# Reshaping a nanobody against muconolactone delta-isomerase

A loop aspartate stood out as the only acidic residue in a largely hydrophobic site on muconolactone delta-isomerase from Cyanophyceae, the target of this nanobody. All binding outcomes here were computed from the interfaces of predicted structures; nothing was measured.

Target sequence: MQILVIARVKLGIPIEQVLPLITPESVQVWEFYASEQVRQVYYIADMSGAVMLWESESVESVTQELQKLPMVKAGILTCEILPLKSYTGYASLFTQS

Starting nanobody: EVQLVESGGGLVQPGGSLRLSCAASGFTFDEYIMSWVRQAPGKGLEWVATIFGLGNRADYVDSVKGRFTISRDNAKKSLYLQMNSLRAEDTAVYYCAAYSWFFLPDGEPVYYRGQGTLVTVSS

Co-folded model of the target and the binder:
Amino acid sequence: MQILVIARVKLGIPIEQVLPLITPESVQVWEFYASEQVRQVYYIADMSGAVMLWESESVESVTQELQKLPMVKAGILTCEILPLKSYTGYASLFTQS
Amino acid sequence: EVQLVESGGGLVQPGGSLRLSCAASGFTFDEYIMSWVRQAPGKGLEWVATIFGLGNRADYVDSVKGRFTISRDNAKKSLYLQMNSLRAEDTAVYYCAAYSWFFLPDGEPVYYRGQGTLVTVSS
């Protein structure tokens, strides 16, 4: 199933704690993408965080995998995890007579 | 050359107001999260407020909520801090900071900080 993850930056964190994590964070995001666990990654346009579309069996699996992110482990990112269902609101528009 | 230049500091009585400004140049201003941080005499840096790149969202340390307002003007590449109801404990050097938690597409540095402006709240 598809699961949307919204990762937001926690404010008030000293920058010296963040700087050394930026490259390892990007490496881990790449590994999620290259292994096809994450299908799409976007920055939020105000640069307050990122959005990831996951392919996973469960919210629990995604929650555990997110702990591999250095910034999640350090408490710099907080994640909202939203399992998704297909939109069907226009299905009745496409009926054969 | 990147520059962040703070201004508007000074001496003010308790309960007074000041408006700090930060003029930015040499980088893509609207791609950065902007913050004010402060350093009181003999203390470490304390985060005060942050405003996100579109200027649509801001957050503050609890001790200044309701008294301070951060704002930005992306067209003028400027950051502001309106400080009302000032208290003696607000005495500090205030720094303008620009940073991102992510690599930027054009390889720009992820952090800049200005030289600071002194705010003294005293009778």

Numbering runs sequentially along each chain rather than by an antibody scheme, and residues belong to the binder unless marked as the target's. At the start, CDR2 lay against the loop carrying target Asp46, while Trp47, Thr50, Phe52 and Asp59 gathered around target Leu11. CDR3 covered a nonpolar surface including target Ile15, Val18 and Ile22. A script made each variant from the best design so far, called the incumbent.

## 1. p.Phe103Trp

The replacement p.Phe103Trp left predicted affinity about unchanged. In CDR3, Phe103 had rested against the target's helical Ile22 and Ser26. Tryptophan gave up that packing but kept the backbone hydrogen bond to target Tyr43, suggesting that the phenyl ring was not essential. The starting design remained the incumbent.

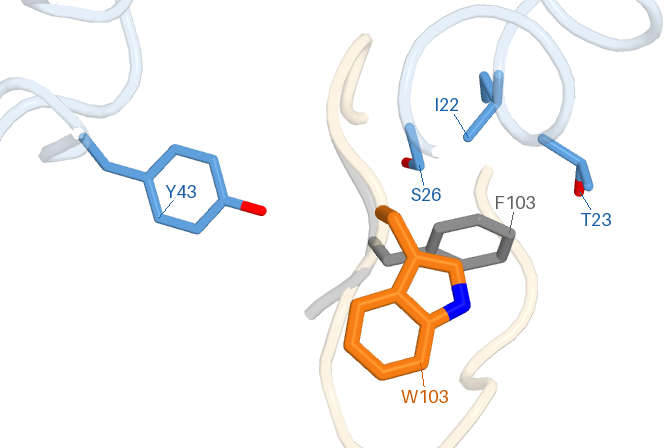
The site of p.Phe103Trp, with the old side chain gray, the new one orange, and target Ile22, Thr23, Ser26 and Tyr43 blue. In every panel, a dashed line is a polar contact in that particular model; the text follows the consensus of the predictions, so the two can differ.

## 2. p.Val110Gly

For modelled binding, p.Val110Gly was roughly neutral. Val110 in CDR3 had contacted target Leu19 and Ile22, whereas glycine, lacking a side chain, only grazed the leucine. New packing of Tyr111 against target Leu19 and Phe102 against target Ala50 may have compensated. Valine was retained.

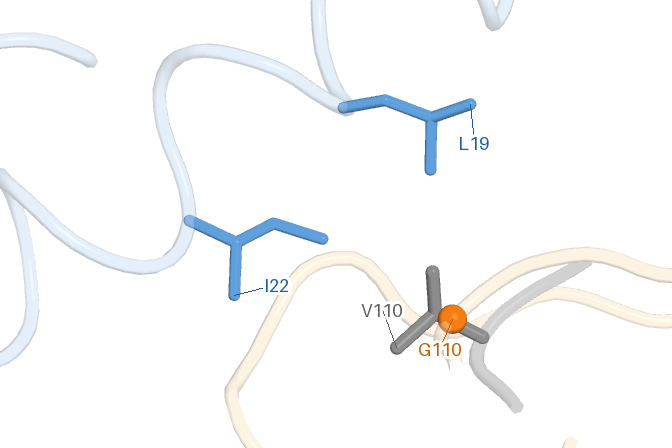
The replacement p.Val110Gly beside target Leu19 and Ile22.

## 3. p.Arg57Leu

The p.Arg57Leu variant was predicted to bind about as strongly as the incumbent. Arg57 in CDR2 had placed its positive charge near target Arg8. Removing a like charge can relieve repulsion, but leucine could not be placed reliably, so the contacts offered no explanation. Arginine stayed.

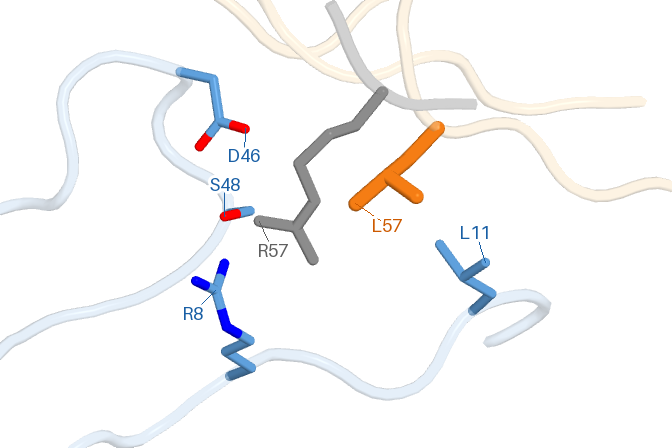
A view of p.Arg57Leu with target Arg8, Leu11, Asp46 and Ser48.

## 4. p.Trp101Leu

With p.Trp101Leu, the modelled binder held the target about as firmly. The smaller CDR3 side chain still reached target Val9 and Val18 but no longer target Ile76, while its neighbours both gained and lost contacts. Leucine apparently supplied enough hydrophobic surface here, though it did not displace the incumbent.

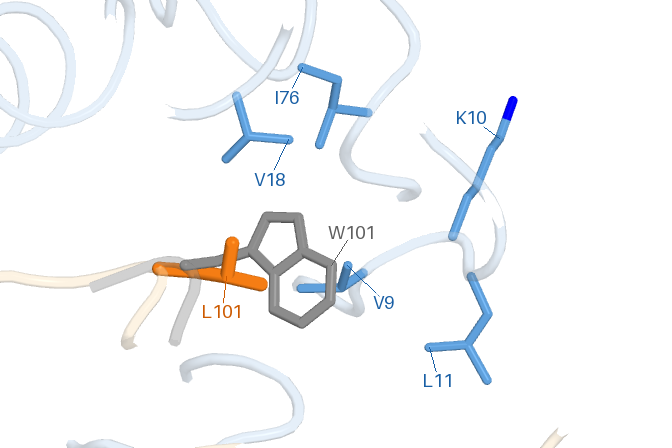
The replacement p.Trp101Leu among target Val9, Lys10, Leu11, Val18 and Ile76.

## 5. p.Leu54Ser

Following p.Leu54Ser, the complex showed little change in computed binding. Leu54 in CDR2 had lain against target Ala45 and Asp46; serine instead hydrogen-bonded to that aspartate, and Val110 lost contact with target Leu19. The polar bond may have offset the lost packing. Leucine was kept.

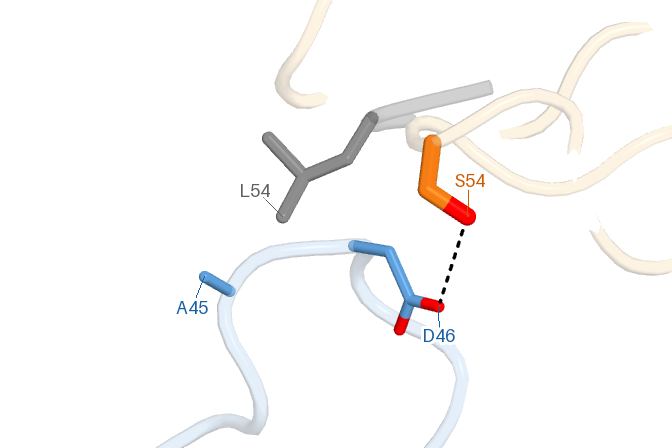
A close-up of p.Leu54Ser with target Ala45 and Asp46.

## 6. p.Gly53Ala

In simulations of the complex, the p.Gly53Ala variant was predicted to bind more favorably than the incumbent. Gly53 in CDR2 had formed a backbone-to-backbone hydrogen bond with target Asp46. Alanine preserved it and added packing against target Asp46 and Met47, while Asn56 gained a hydrogen bond and packing with the same aspartate.

The methyl group probably filled a small gap, and may also have steadied the loop, since alanine allows fewer backbone conformations than glycine. This variant became the incumbent.

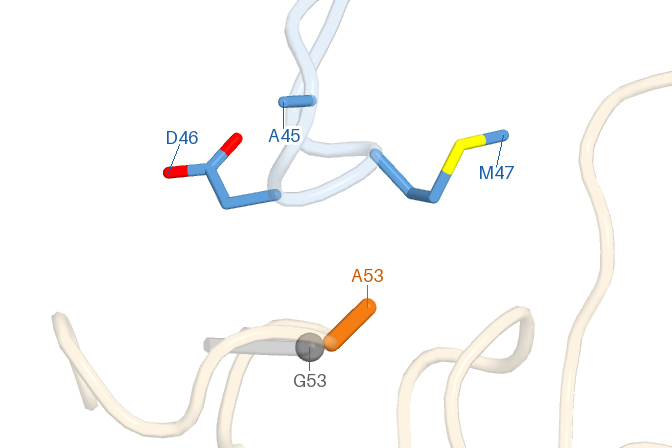
The replacement p.Gly53Ala beside target Ala45, Asp46 and Met47.

## 7. p.Ala53Leu/p.Asn56Phe

Together, p.Ala53Leu/p.Asn56Phe lowered predicted affinity sharply. Ala53 and Asn56 had both hydrogen-bonded to target Asp46, and neither successor had a dependable modelled position. Bulky nonpolar groups may have crowded this charged loop, although their separate effects were unknown. Both were discarded.

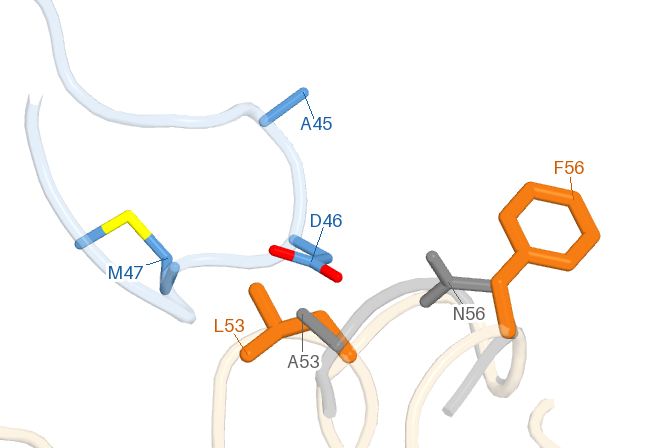
The pair p.Ala53Leu/p.Asn56Phe with target Ala45, Asp46 and Met47.

## 8. p.Phe52His/p.Phe103Lys

For predicted binding, p.Phe52His/p.Phe103Lys was detrimental. In CDR2, histidine kept Phe52's contacts with target Asp46 and Ser48 but lost target Leu11, as did Trp47. Phe103 had leaned on target Ile22 and Thr23 in the incumbent, and lysine merely brushed them. Both replacements brought polar groups to hydrophobic contacts, so either could have been responsible. Neither was kept.

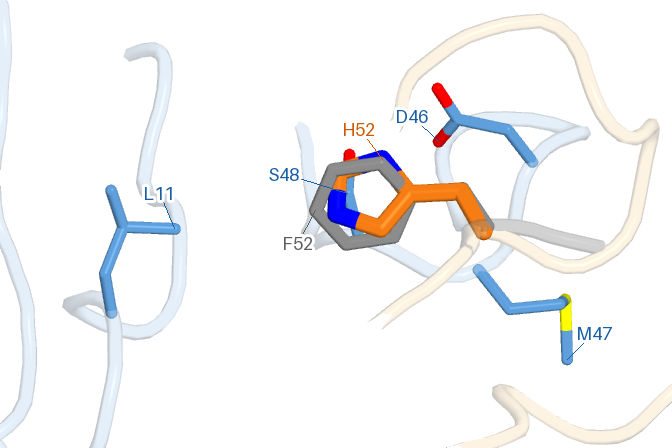
A view of p.Phe52His with target Leu11, Asp46, Met47 and Ser48.

## 9. p.Phe52Trp

The p.Phe52Trp variant was expected to bind less strongly than the incumbent. Tryptophan retained contact with target Leu11, Asp46 and Ser48 and added target Met47, but Asn56 lost its hydrogen bond and packing with the aspartate. The larger ring may have gained its contact at a neighbour's expense. Phenylalanine stayed.

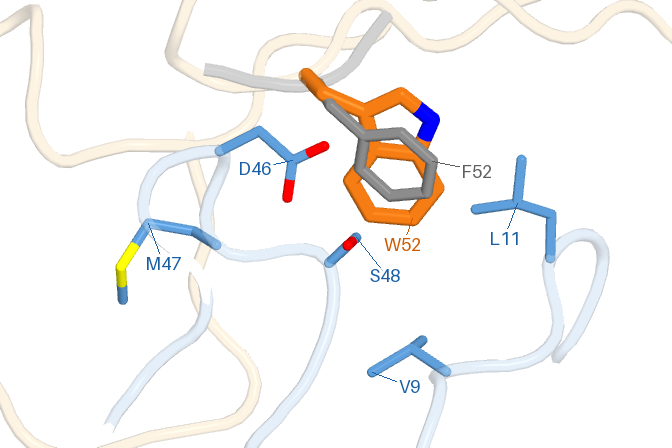
The replacement p.Phe52Trp among target Val9, Leu11, Asp46, Met47 and Ser48.

## 10. p.Tyr99Phe

With p.Tyr99Phe, the binder was predicted to hold the target more firmly. Tyr99 in CDR3 had contacted target Ile15, and phenylalanine also reached target Val18 and Ile22. Burying a hydroxyl without a partner is costly, so its removal plausibly suited this nonpolar surface. Although Asn56 lost packing with target Asp46, and Asp59 with target Leu11, Phe99 joined Ala53 in the incumbent.

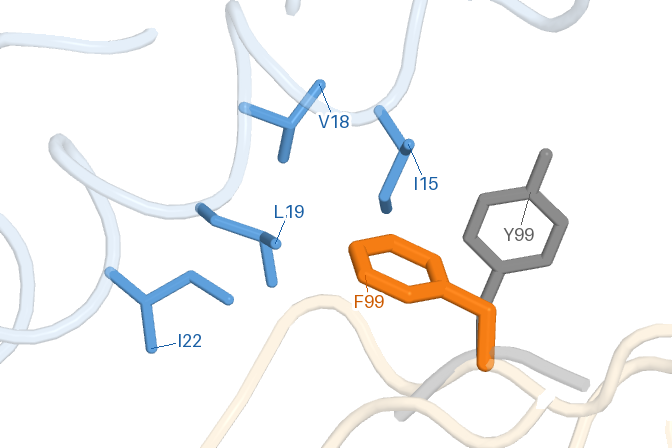
A close-up of p.Tyr99Phe with target Ile15, Val18, Leu19 and Ile22.

## 11. p.Leu54Arg

Following p.Leu54Arg, the modelled complex showed impaired binding. Like leucine, arginine lay against target Ala45 and Asp46, but it formed no salt bridge, and Trp101 lost contact with target Ile76. An opposite charge nearby may not have repaid the cost of partly shielding arginine from water. The incumbent stood.

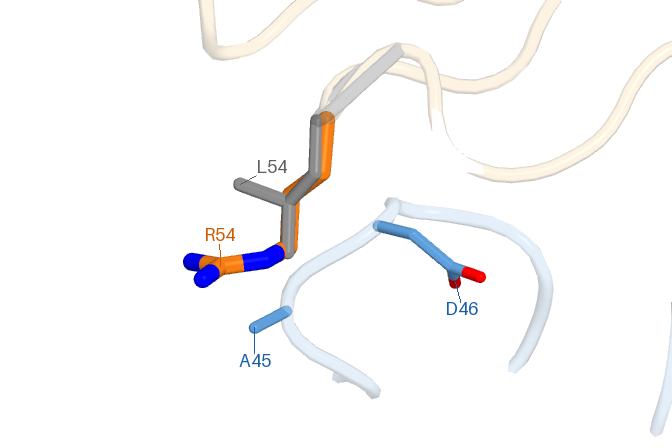
The replacement p.Leu54Arg beside target Ala45 and Asp46.

## 12. p.Phe99Leu/p.Phe103Pro

In simulations, the p.Phe99Leu/p.Phe103Pro variant showed more favorable computed binding than the incumbent. Leu99 kept only the contact with target Ile15. Pro103 still met target Ile22 and Ser26, but lost target Thr23 and the backbone hydrogen bond to target Tyr43. Meanwhile, Trp101 reached target Met71 and Phe102 reached target Met47.

Proline restricts the backbone and might have favored a useful CDR3 shape, but neither replacement was tested alone. Both were carried forward.

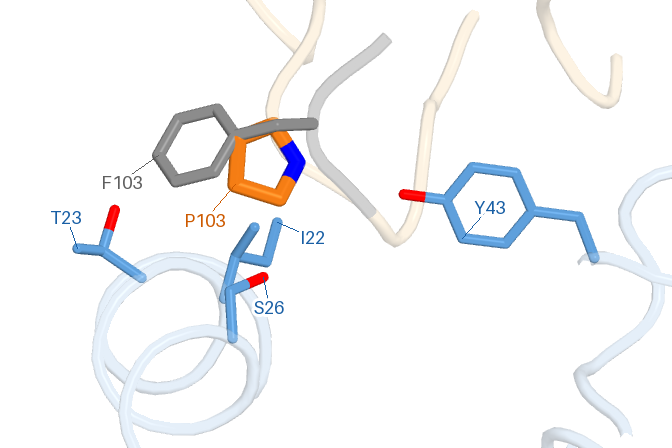
A view of p.Phe103Pro with target Ile22, Thr23, Ser26 and Tyr43.

## 13. p.Ile33Phe/p.Phe52Tyr

The pair p.Ile33Phe/p.Phe52Tyr greatly reduced predicted affinity. Ile33 in CDR1 had touched only target Met47; phenylalanine also extended to target Val9, Leu11 and Ser48. Tyr52 kept its predecessor's contacts, but Trp47 lost target Leu11, and Arg57 lost the salt bridge it made with target Asp46 in the incumbent. Either enlarged side chain may have caused crowding, and both were dropped.

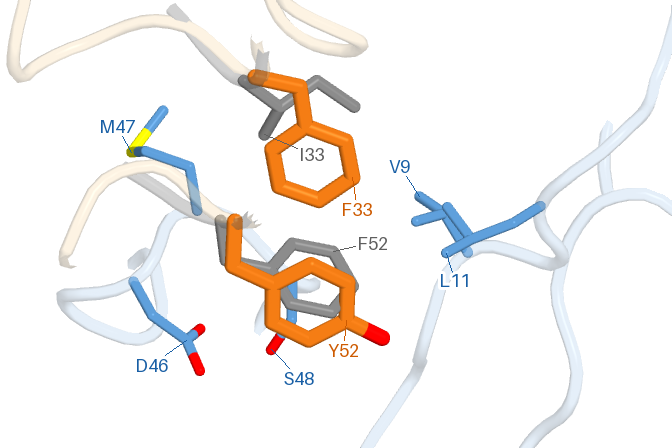
The pair p.Ile33Phe/p.Phe52Tyr among target Val9, Leu11, Asp46, Met47 and Ser48.

## 14. p.Thr50Val

For computed binding, p.Thr50Val was strongly detrimental. Thr50 in CDR2 had sat against target Leu11, which valine scarcely reached despite its similar size. Asp59 gained contact with that leucine and Asn56 with target Asp46, while the Arg57 salt bridge disappeared. The threonine hydroxyl may have supported the local structure, but the contacts did not explain so large a decline. Threonine was retained.

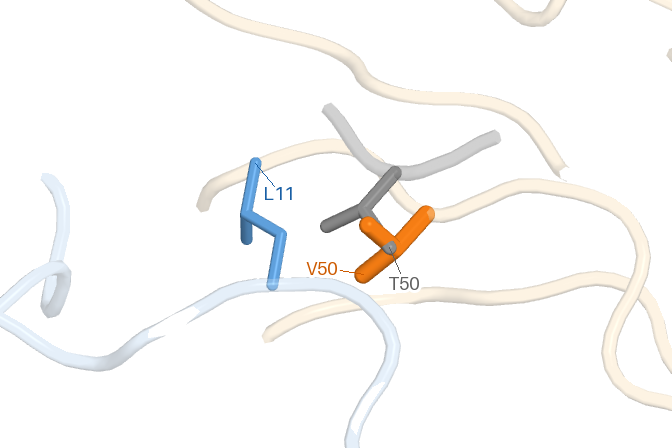
The replacement p.Thr50Val beside target Leu11.

## 15. p.Phe52Leu

The p.Phe52Leu variant was predicted to bind about as strongly as the incumbent, which stayed in place. Leucine preserved packing with target Leu11, Asp46 and Ser48, suggesting that an aromatic ring was unnecessary. The Arg57 salt bridge vanished here too, so its loss alone was unlikely to explain the previous two outcomes.

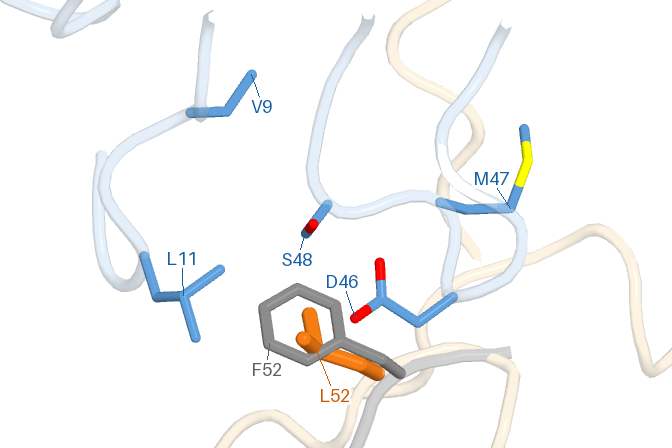
A close-up of p.Phe52Leu with target Val9, Leu11, Asp46, Met47 and Ser48.

## 16. p.Pro103Lys

With p.Pro103Lys, the modelled binder held the target less firmly. Proline had fitted against target Ile22 and Ser26, whereas lysine made only glancing contacts there and with target Thr23 and Tyr43. A flexible, charged chain seemed less suitable than the largely nonpolar rings tried at this position. Proline stayed.

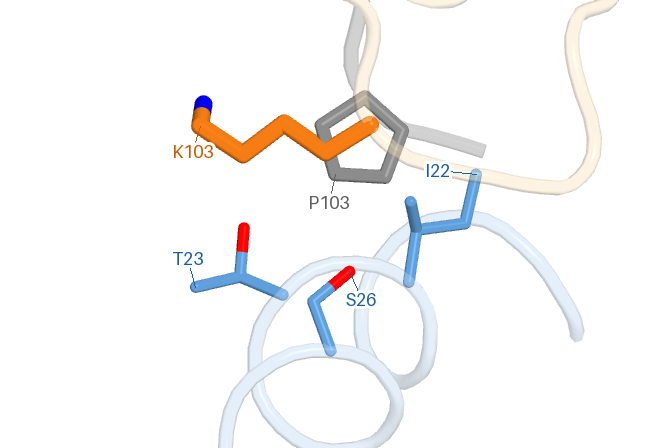
A view of p.Pro103Lys with target Ile22, Thr23 and Ser26.

## 17. p.Ala53Tyr

Following p.Ala53Tyr, the complex showed severely impaired predicted binding. Alanine had combined its backbone hydrogen bond with packing against target Asp46 and Met47; tyrosine's placement was uncertain. As with the variant containing Leu53, the likely problem was a space that admitted a methyl group but nothing bulky. Alanine was kept.

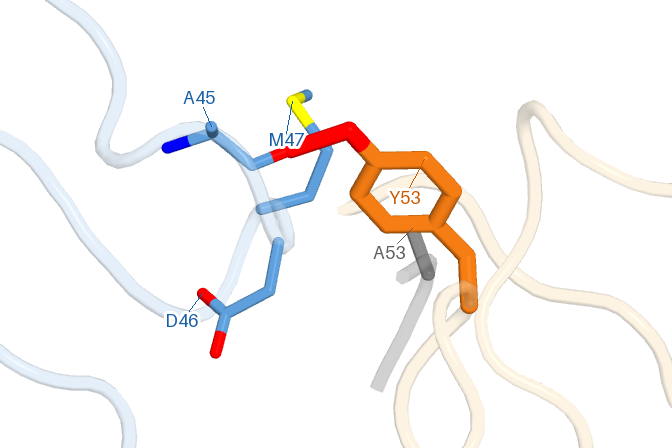
The replacement p.Ala53Tyr beside target Ala45, Asp46 and Met47.

## 18. p.Ile33Pro

In simulations, the p.Ile33Pro variant was predicted to bind more favorably than the incumbent. Proline maintained the contact with target Met47. Elsewhere, Phe52 and Phe102 gained target Val9, Trp101 exchanged target Met71 for target Leu11, and Pro103 lost target Ser26. The compact residue may have let the aromatic side chains settle more snugly, and it was adopted.

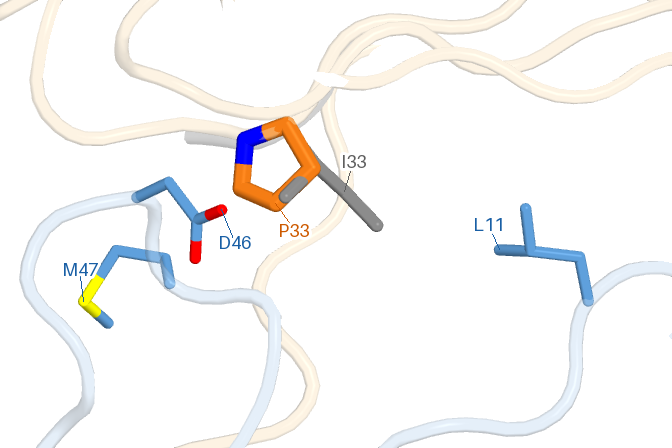
A close-up of p.Ile33Pro with target Leu11, Asp46 and Met47.

## What this target wants from a binder

The best design carried p.Ile33Pro/p.Gly53Ala/p.Tyr99Leu/p.Phe103Pro. Its interface was modelled with confidence, and its predicted binding was far better than that of the start.

Final nanobody: EVQLVESGGGLVQPGGSLRLSCAASGFTFDEYPMSWVRQAPGKGLEWVATIFALGNRADYVDSVKGRFTISRDNAKKSLYLQMNSLRAEDTAVYYCAALSWFPLPDGEPVYYRGQGTLVTVSS

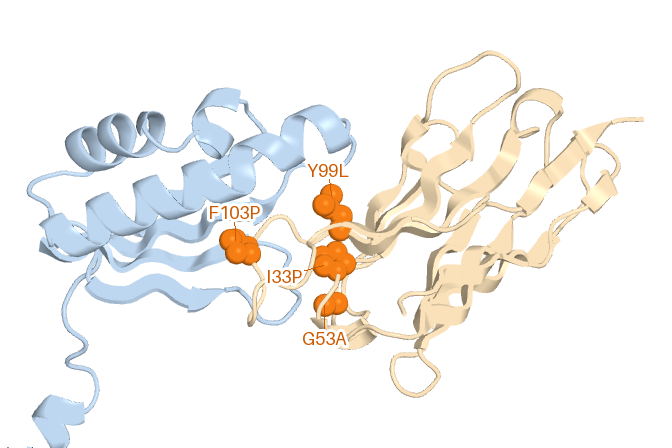
The whole final complex, with the target pale blue, the binder pale orange and side chains differing from the start as orange spheres.

At the target's Asp46 and Met47 loop, the predictions favored a close fit: compact Pro33, Ala53 with its methyl group and backbone hydrogen bond, and Asn56 as a polar partner. Position 54 accepted leucine or serine. Around target Leu11, they favored threonine at 50 and a moderately sized hydrophobic residue, phenylalanine or leucine, at 52, alongside framework Trp47.

Across the target's nonpolar helix and strands, they favored a hydrophobic CDR3, with Leu99 and Pro103 as a pair and further packing from Trp101, Phe102, Val110 and Tyr111. Positions 101 and 110 tolerated smaller residues.

The predictions argued against bulk at 53, tryptophan at 52, Phe33 combined with Tyr52, valine at 50, arginine at 54 and lysine at 103. Overall, they favored side chains that fitted beside their neighbours over those that simply touched more of the target.